User: The target is a lumazine-binding protein from Flavobacteriaceae.

Target sequence: MMRYILVLFLLVSFRLNAQTDDEIAAKQAVVQFFEGFHKKDSTLMQEVVHKDIILQTTYINKKGEATLRNQDAKGFIKAVVSRAETPIWTEKILSYNVQVDGNMANVWTPYEFWLDGKFLHCGVNSFQLFKDNGKWKIIYLIDTRRKDDCQE

Starting minibinder: QSPLERELAALEKEELGLLNRQVNIEYVGDSDIEDADERRDALEAQVEVVQAKEAVVEAKIEAAQQ

The predicted pose of the binder on its target:
Amino acid sequence: MMRYILVLFLLVSFRLNAQTDDEIAAKQAVVQFFEGFHKKDSTLMQEVVHKDIILQTTYINKKGEATLRNQDAKGFIKAVVSRAETPIWTEKILSYNVQVDGNMANVWTPYEFWLDGKFLHCGVNSFQLFKDNGKWKIIYLIDTRRKDDCQE
Amino acid sequence: QSPLERELAALEKEELGLLNRQVNIEYVGDSDIEDADERRDALEAQVEVVQAKEAVVEAKIEAAQQ
Repeated sequence: MMRYILVLFLLVSFRLNAQTDDEIAAKQAVVQFFEGFHKKDSTLMQEVVHKDIILQTTYINKKGEATLRNQDAKGFIKAVVSRAETPIWTEKILSYNVQVDGNMANVWTPYEFWLDGKFLHCGVNSFQLFKDNGKWKIIYLIDTRRKDDCQE
Repeated sequence: QSPLERELAALEKEELGLLNRQVNIEYVGDSDIEDADERRDALEAQVEVVQAKEAVVEAKIEAAQQ
């Protein structure tokens, strides 16, 4: 008689490992995006960015109006990687909050932006990811930015 | 390098300068990010114009290769 209890335990263990692996891999795609950002490395950034990515930012303008802006992601990456060596740009990620469901993930990153060791602004990055042929790719990124009410 | 290829390279250099000005608004911090919408709008419009010119030159290069 086959040991169905052992087979079921192995199948459940395999599913738990696959979920954990996907959480690690989805997070690592976002980590690599920021590594490329800091190193001015277009290849590192583009490896984890889907060709159809949507990039947006939202903030409250000086008139008190909620504002949404679309950004060209290819243009954004070109500008980031071609920037001068100084001042030093630091996106300080305060935490990575990861959720995975099948071939979809989201990564919520509260952040601070610092320039030459001086605080400039804070907010949250909201990443949506898609598992494209076994690799997690960012398909949507929206951030908030503000100078007050920053997370500590 | 053909005349069309030189034109494209000049447009790409112009585009990169505009793109760098866009990210400098957001990340260099010498202006208030809440108070930069007119500069953002102007730069977006200029980038769109340069990108449209690039697309035209690229199409001419492709046609010349056929």

Advisor: All structures and binding effects here are model predictions, so experiments might show something different.

User: Imagine a mutant that differs from the starting binder only by isoleucine 33 to aspartate and glutamate 34 to asparagine. How does its affinity compare?

Advisor: Predicted affinity is comparable, so the start remains the current lead. The binder's loop gives up packing against target His121 and Arg145 and a backbone hydrogen bond to target Lys62. A new salt bridge from binder Glu15 to target Lys78 may compensate.

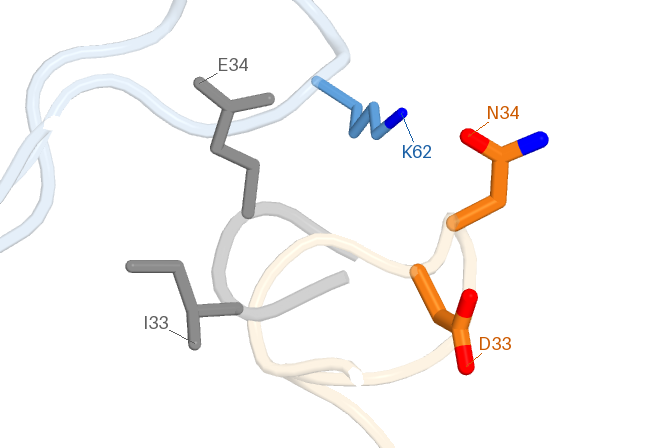
Isoleucine 33 to aspartate and glutamate 34 to asparagine near target Lys62, old binder overlaid on the new pose, with old side chains gray, new ones orange and target residues blue. In every panel, a dashed line is a polar contact in that particular model; the text counts only contacts that most of the models share.

User: Do valine 23 to isoleucine and glutamate 34 to aspartate do anything to binding?

Advisor: Not really: they are predicted to be neutral, and neither is kept. In the binder's first helix, Ile23 retains valine's contacts with target Ala79 and Trp89 and also reaches Phe76 and Val80. Asp34 loses the backbone bond to target Lys62.

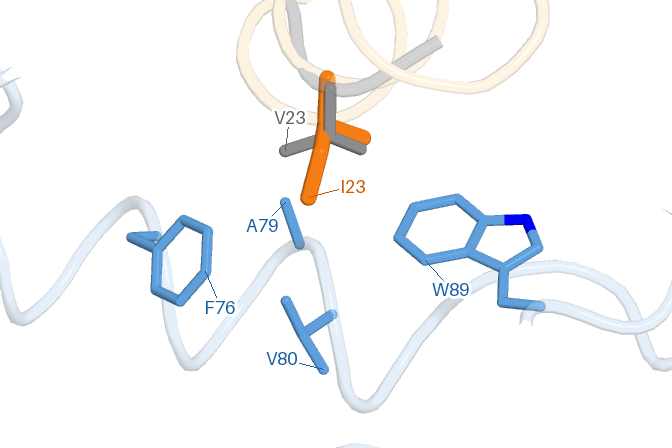
Valine 23 to isoleucine beside target Phe76, Ala79, Val80 and Trp89.

User: Are leucine 19 to isoleucine and valine 23 to arginine likely to make the binder stickier?

Advisor: No, it is predicted to be far less sticky, so both are dropped. Binder Leu19 normally rests against target Gly75 and Lys78, but this mutant has no reliable placement. Arginine's charge probably suits the hydrophobic patch around position 23 poorly, though Ile19 may contribute.

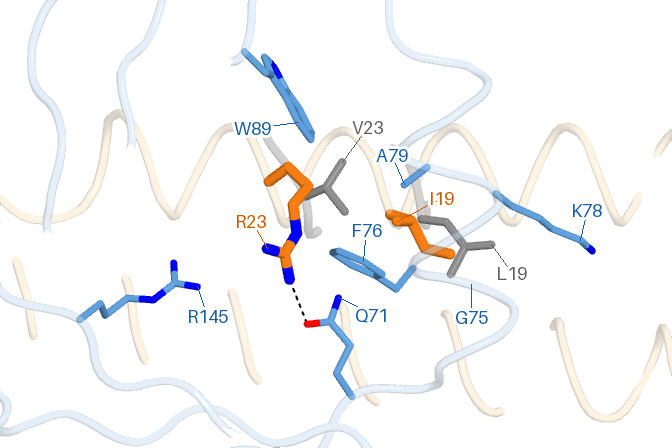
Valine 23 to arginine and leucine 19 to isoleucine near target Gly75, Lys78, Ala79 and Trp89.

User: Does pairing leucine 19 to isoleucine with tyrosine 27 to valine bring about stronger binding?

Advisor: No, predicted binding weakens, and the current lead stays. Binder Tyr27 nestles among target Phe76, Trp89 and Phe113, an aromatic cluster that valine may be too small to fill. The pose is uncertain, and Ile19 could again share responsibility.

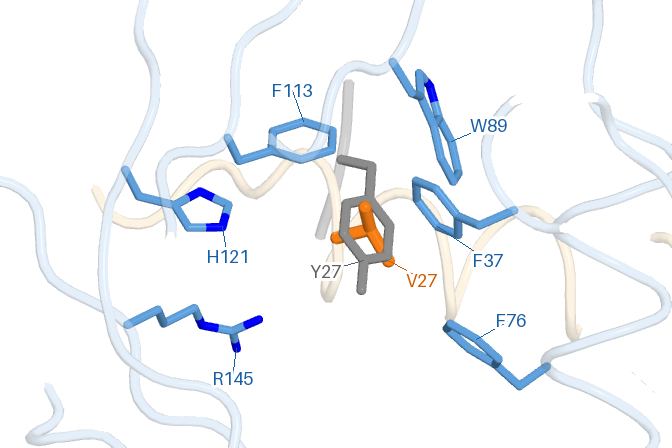
Tyrosine 27 to valine amid target Phe76, Trp89 and Phe113.

User: Does the mutant with valine 28 to isoleucine and glutamate 34 to serine outperform the current lead?

Advisor: No, they are predicted to perform alike, so the current lead stays. Binder Val28 only grazes the target, while Ile28 meets its Pro87 and Leu115. Ser34 trades the bond to target Lys62 for contact with Asn61, and binder Asp32 loses its salt bridge to target Lys147.

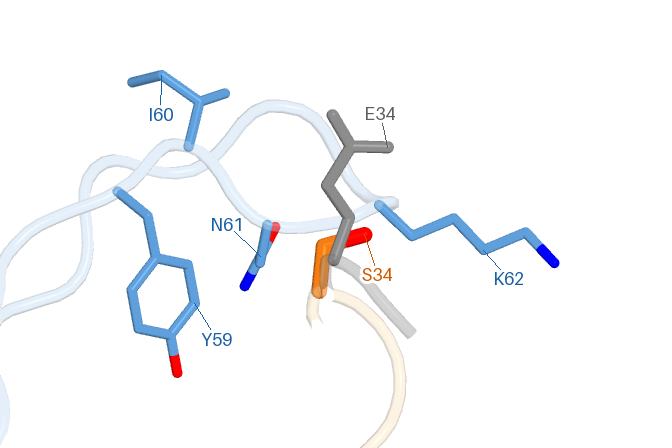
Glutamate 34 to serine near target Asn61 and Lys62.

User: With glutamate 34 to valine and aspartate 41 to glutamate, is the binder stronger or weaker?

Advisor: Weaker, by prediction, so neither is kept. Neither new residue holds a steady contact, costing the bond to target Lys62 and position 41's salt bridge from the second helix to target Arg69. Earlier mutants tolerate losing the former, which casts some suspicion on Glu41.

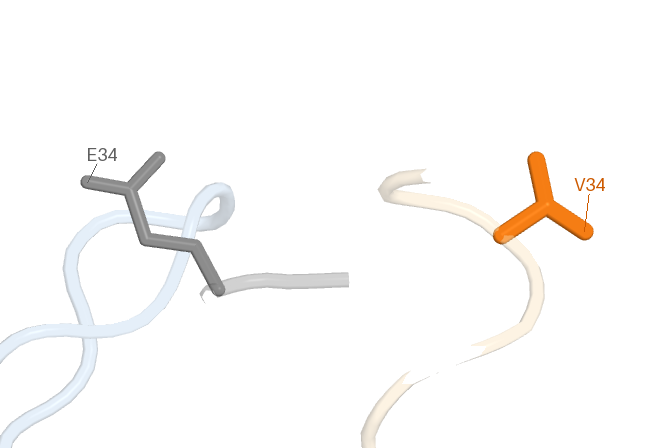
Glutamate 34 to valine, old binder overlaid on the new pose, with no target residue near enough to draw.

User: Imagine changing only leucine 16 to isoleucine and leucine 19 to threonine. How does affinity compare?

Advisor: Predicted affinity is far lower, and both are discarded. The leucines lie against the target helix bearing Gly75, Lys78 and Ser82, and the mutant has no dependable pose. Both replacements branch close to the backbone, which may hinder helix formation or packing here.

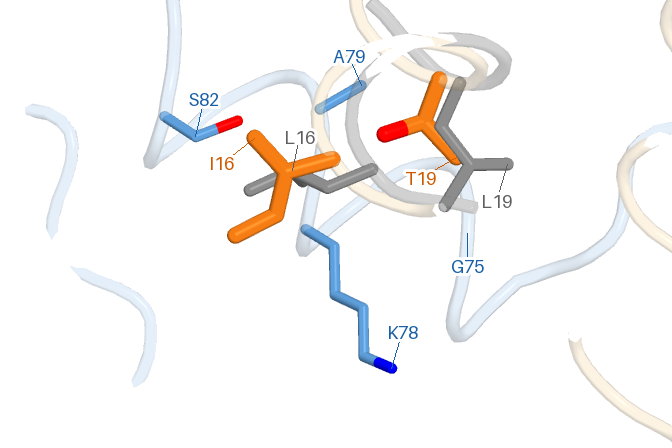
Leucine 16 to isoleucine and leucine 19 to threonine facing target Gly75, Lys78 and Ser82.

User: Do tyrosine 27 to alanine and glutamate 34 to isoleucine affect binding at all?

Advisor: Yes, they are predicted to weaken it, so the current lead stays. The pose is unclear, but alanine probably leaves the target's aromatic cluster unfilled. An effect of Ile34 cannot be excluded.

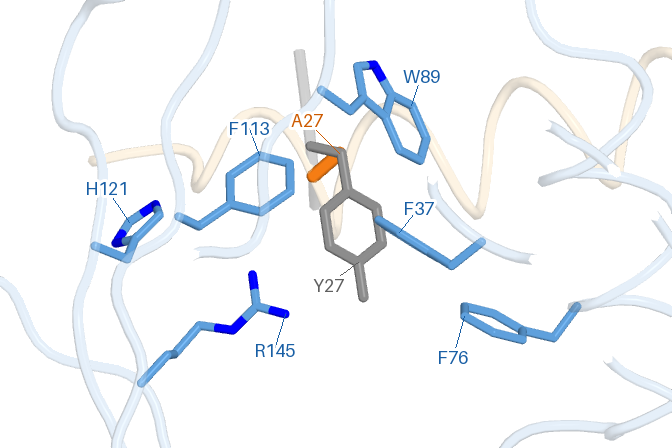
Tyrosine 27 to alanine amid target Phe76, Trp89 and Phe113.

User: Are leucine 16 to tyrosine and aspartate 35 to tyrosine likely to make it stickier?

Advisor: No, it is expected to be much less sticky, and neither is kept. No trustworthy pose emerges. Tyr16 may fit poorly against target Lys78 and Ser82, and neutral Tyr35 cannot reproduce aspartate's salt bridge to target Lys62.

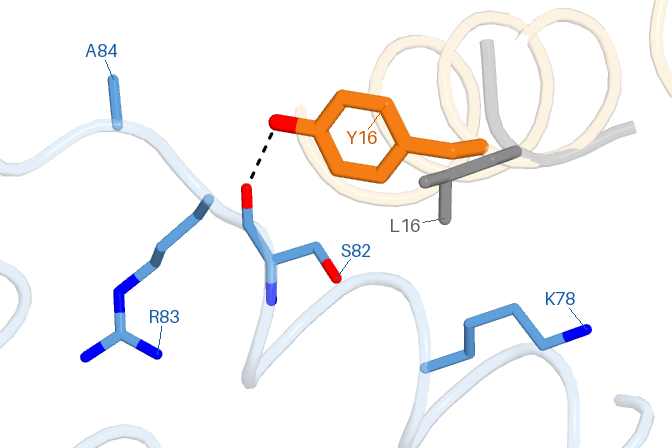
Leucine 16 to tyrosine near target Lys78 and Ser82.

User: Do glutamate 26 to tyrosine and serine 31 to aspartate bring about stronger binding?

Advisor: Yes, predicted binding is stronger, and this mutant becomes the current lead. Tyr26 gives up glutamate's salt bridge to target Arg145 but lies against Thr57 and hydrogen-bonds to Asp143 and, through a backbone bond, to Arg145. Loop position 31, previously without steady contacts, takes over the salt bridge and touches target Tyr59. Binder Tyr27 also gains target Phe37. The mutations look complementary, though neither is tested alone.

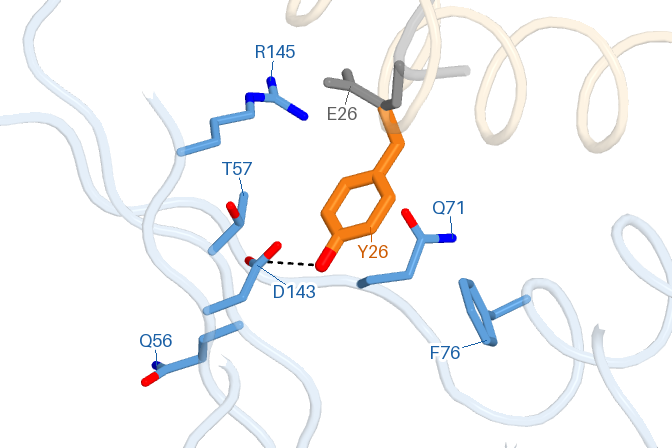
Glutamate 26 to tyrosine beside target Thr57, Asp143 and Arg145.

User: Does the mutant with tyrosine 27 to leucine and arginine 40 to tyrosine outperform this current lead?

Advisor: No, it is predicted to underperform and is dropped. Leu27 keeps only Trp89 from the target's aromatic cluster, and binder Tyr26 loses its bond to target Asp143. Tyr40 removes a positive charge near target Arg145 but merely brushes Arg69, against which Arg40 packs.

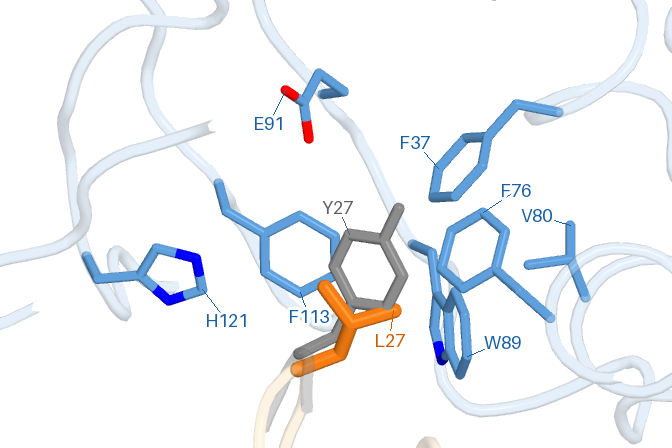
Tyrosine 27 to leucine amid target Phe37, Phe76, Trp89 and Phe113.

User: With leucine 19 to phenylalanine and aspartate 37 to glutamate, is the binder stronger or weaker?

Advisor: Stronger, by prediction, making this the current lead. Phe19 extends leucine's contact with target Gly75 to Asp72, plausibly because a flat ring can lie over the backbone that glycine exposes. In the second helix, Glu37 keeps the salt bridge to target Arg69 and the hydrogen bond to Tyr59. It exchanges a bond to Asn61 for packing against Tyr59 and Asn61. Either mutation could drive the gain.

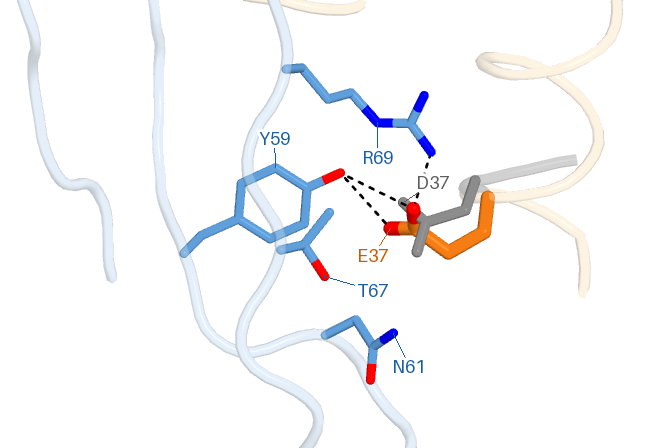
Aspartate 37 to glutamate beside target Tyr59, Asn61 and Arg69.

User: Imagine the current lead with phenylalanine 19 to leucine and asparagine 20 to alanine. How does affinity compare?

Advisor: Predicted affinity is far lower, so both are discarded. The pose is unreliable, but alanine cannot make Asn20's hydrogen bond to target Ser82. Since earlier leads accommodate Leu19, losing that bond may be the larger problem.

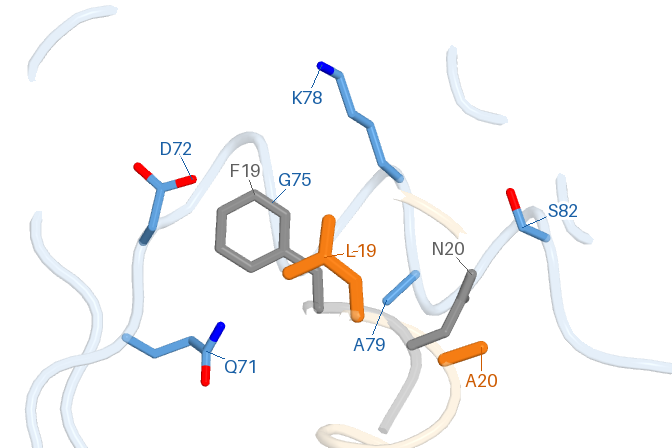
Phenylalanine 19 to leucine and asparagine 20 to alanine near target Asp72, Gly75 and Ser82.

User: Do isoleucine 25 to serine and tyrosine 27 to lysine do anything to binding?

Advisor: Yes, they are predicted to weaken it greatly, and neither is kept. There is no convincing pose. Binder Ile25 has no steady target contact, so the likelier cause is replacing a ring with a charge in the aromatic cluster.

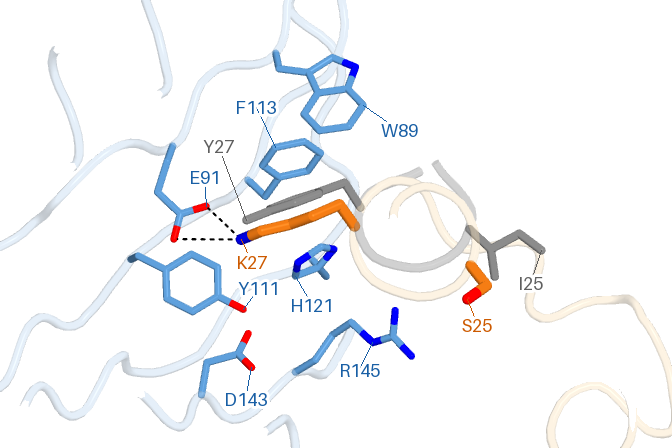
Tyrosine 27 to lysine and isoleucine 25 to serine near target Trp89, Phe113 and His121.

User: Are asparagine 20 to glutamine and glutamate 34 to proline likely to make the binder stickier?

Advisor: Yes, it is predicted to be stickier and becomes the current lead. Gln20 preserves the contact with target Ala79 and the bond to Ser82, while Pro34 loses glutamate's salt bridge to target Lys62. The contacts don't explain the gain; glutamine may stabilize the helix, or proline stiffen the loop.

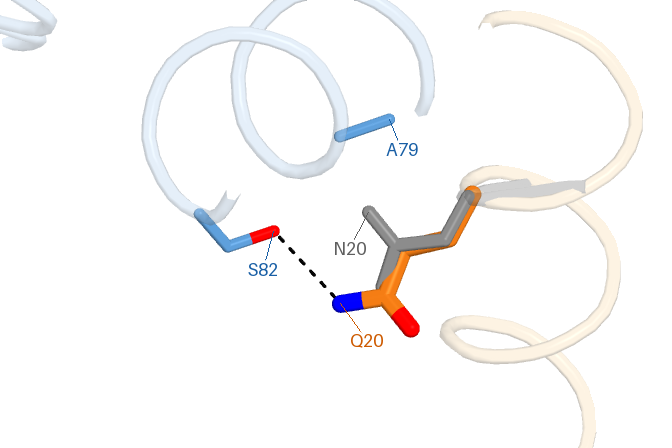
Asparagine 20 to glutamine beside target Ala79 and Ser82.

User: On this background, do tyrosine 27 to leucine and arginine 40 to tyrosine bring about stronger binding?

Advisor: No, predicted binding weakens sharply, and the current lead stays. Here Leu27 keeps tyrosine's aromatic partners, and Tyr40 touches target Arg69 and hydrogen-bonds to Gln71. However, binder Glu37 and Glu44 lose their salt bridges to Arg69, so the second helix may contribute to the loss.

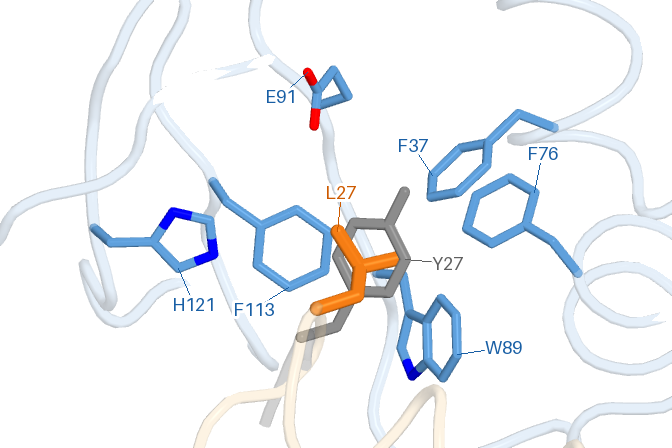
Tyrosine 27 to leucine amid target Phe37, Phe76, Trp89 and Phe113.

User: Which design is best overall, and what does this target want?

Advisor: The best carries Phe19, Gln20, Tyr26, Asp31, Pro34 and Glu37, and is predicted to bind far better than the start, with a confidently modelled interface.

Its sequence: QSPLERELAALEKEELGLFQRQVNIYYVGDDDIPDAEERRDALEAQVEVVQAKEAVVEAKIEAAQQ

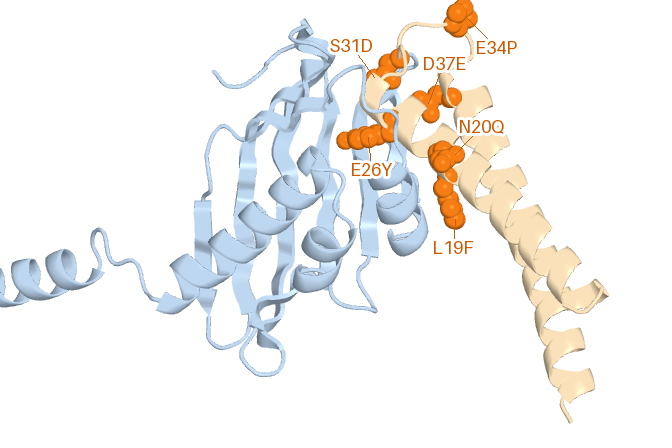
The final complex, target pale blue and binder pale orange, with side chains that differ from the start as orange spheres.

On the binder's first helix, the predictions favor Tyr27 in the target's aromatic cluster, valine or isoleucine at 23, Leu16 and Phe19 along the target helix, and an amide at 20 bonding to target Ser82. They also favor binder Tyr26 reaching target Asp143, with Asp31 pairing with target Arg145. Acidic binder residues at 30 and 32 meet target Lys147, and those at 37, 41 and 44 engage target Arg69. Binder position 34 needs no target contact.

With the caveat that mutations come in pairs, the predictions disfavor replacing binder Tyr27 or Arg40, a charge at 23, alanine at 20, isoleucine or threonine at 19, isoleucine or tyrosine at 16, and disturbing the salt bridges to target Arg69.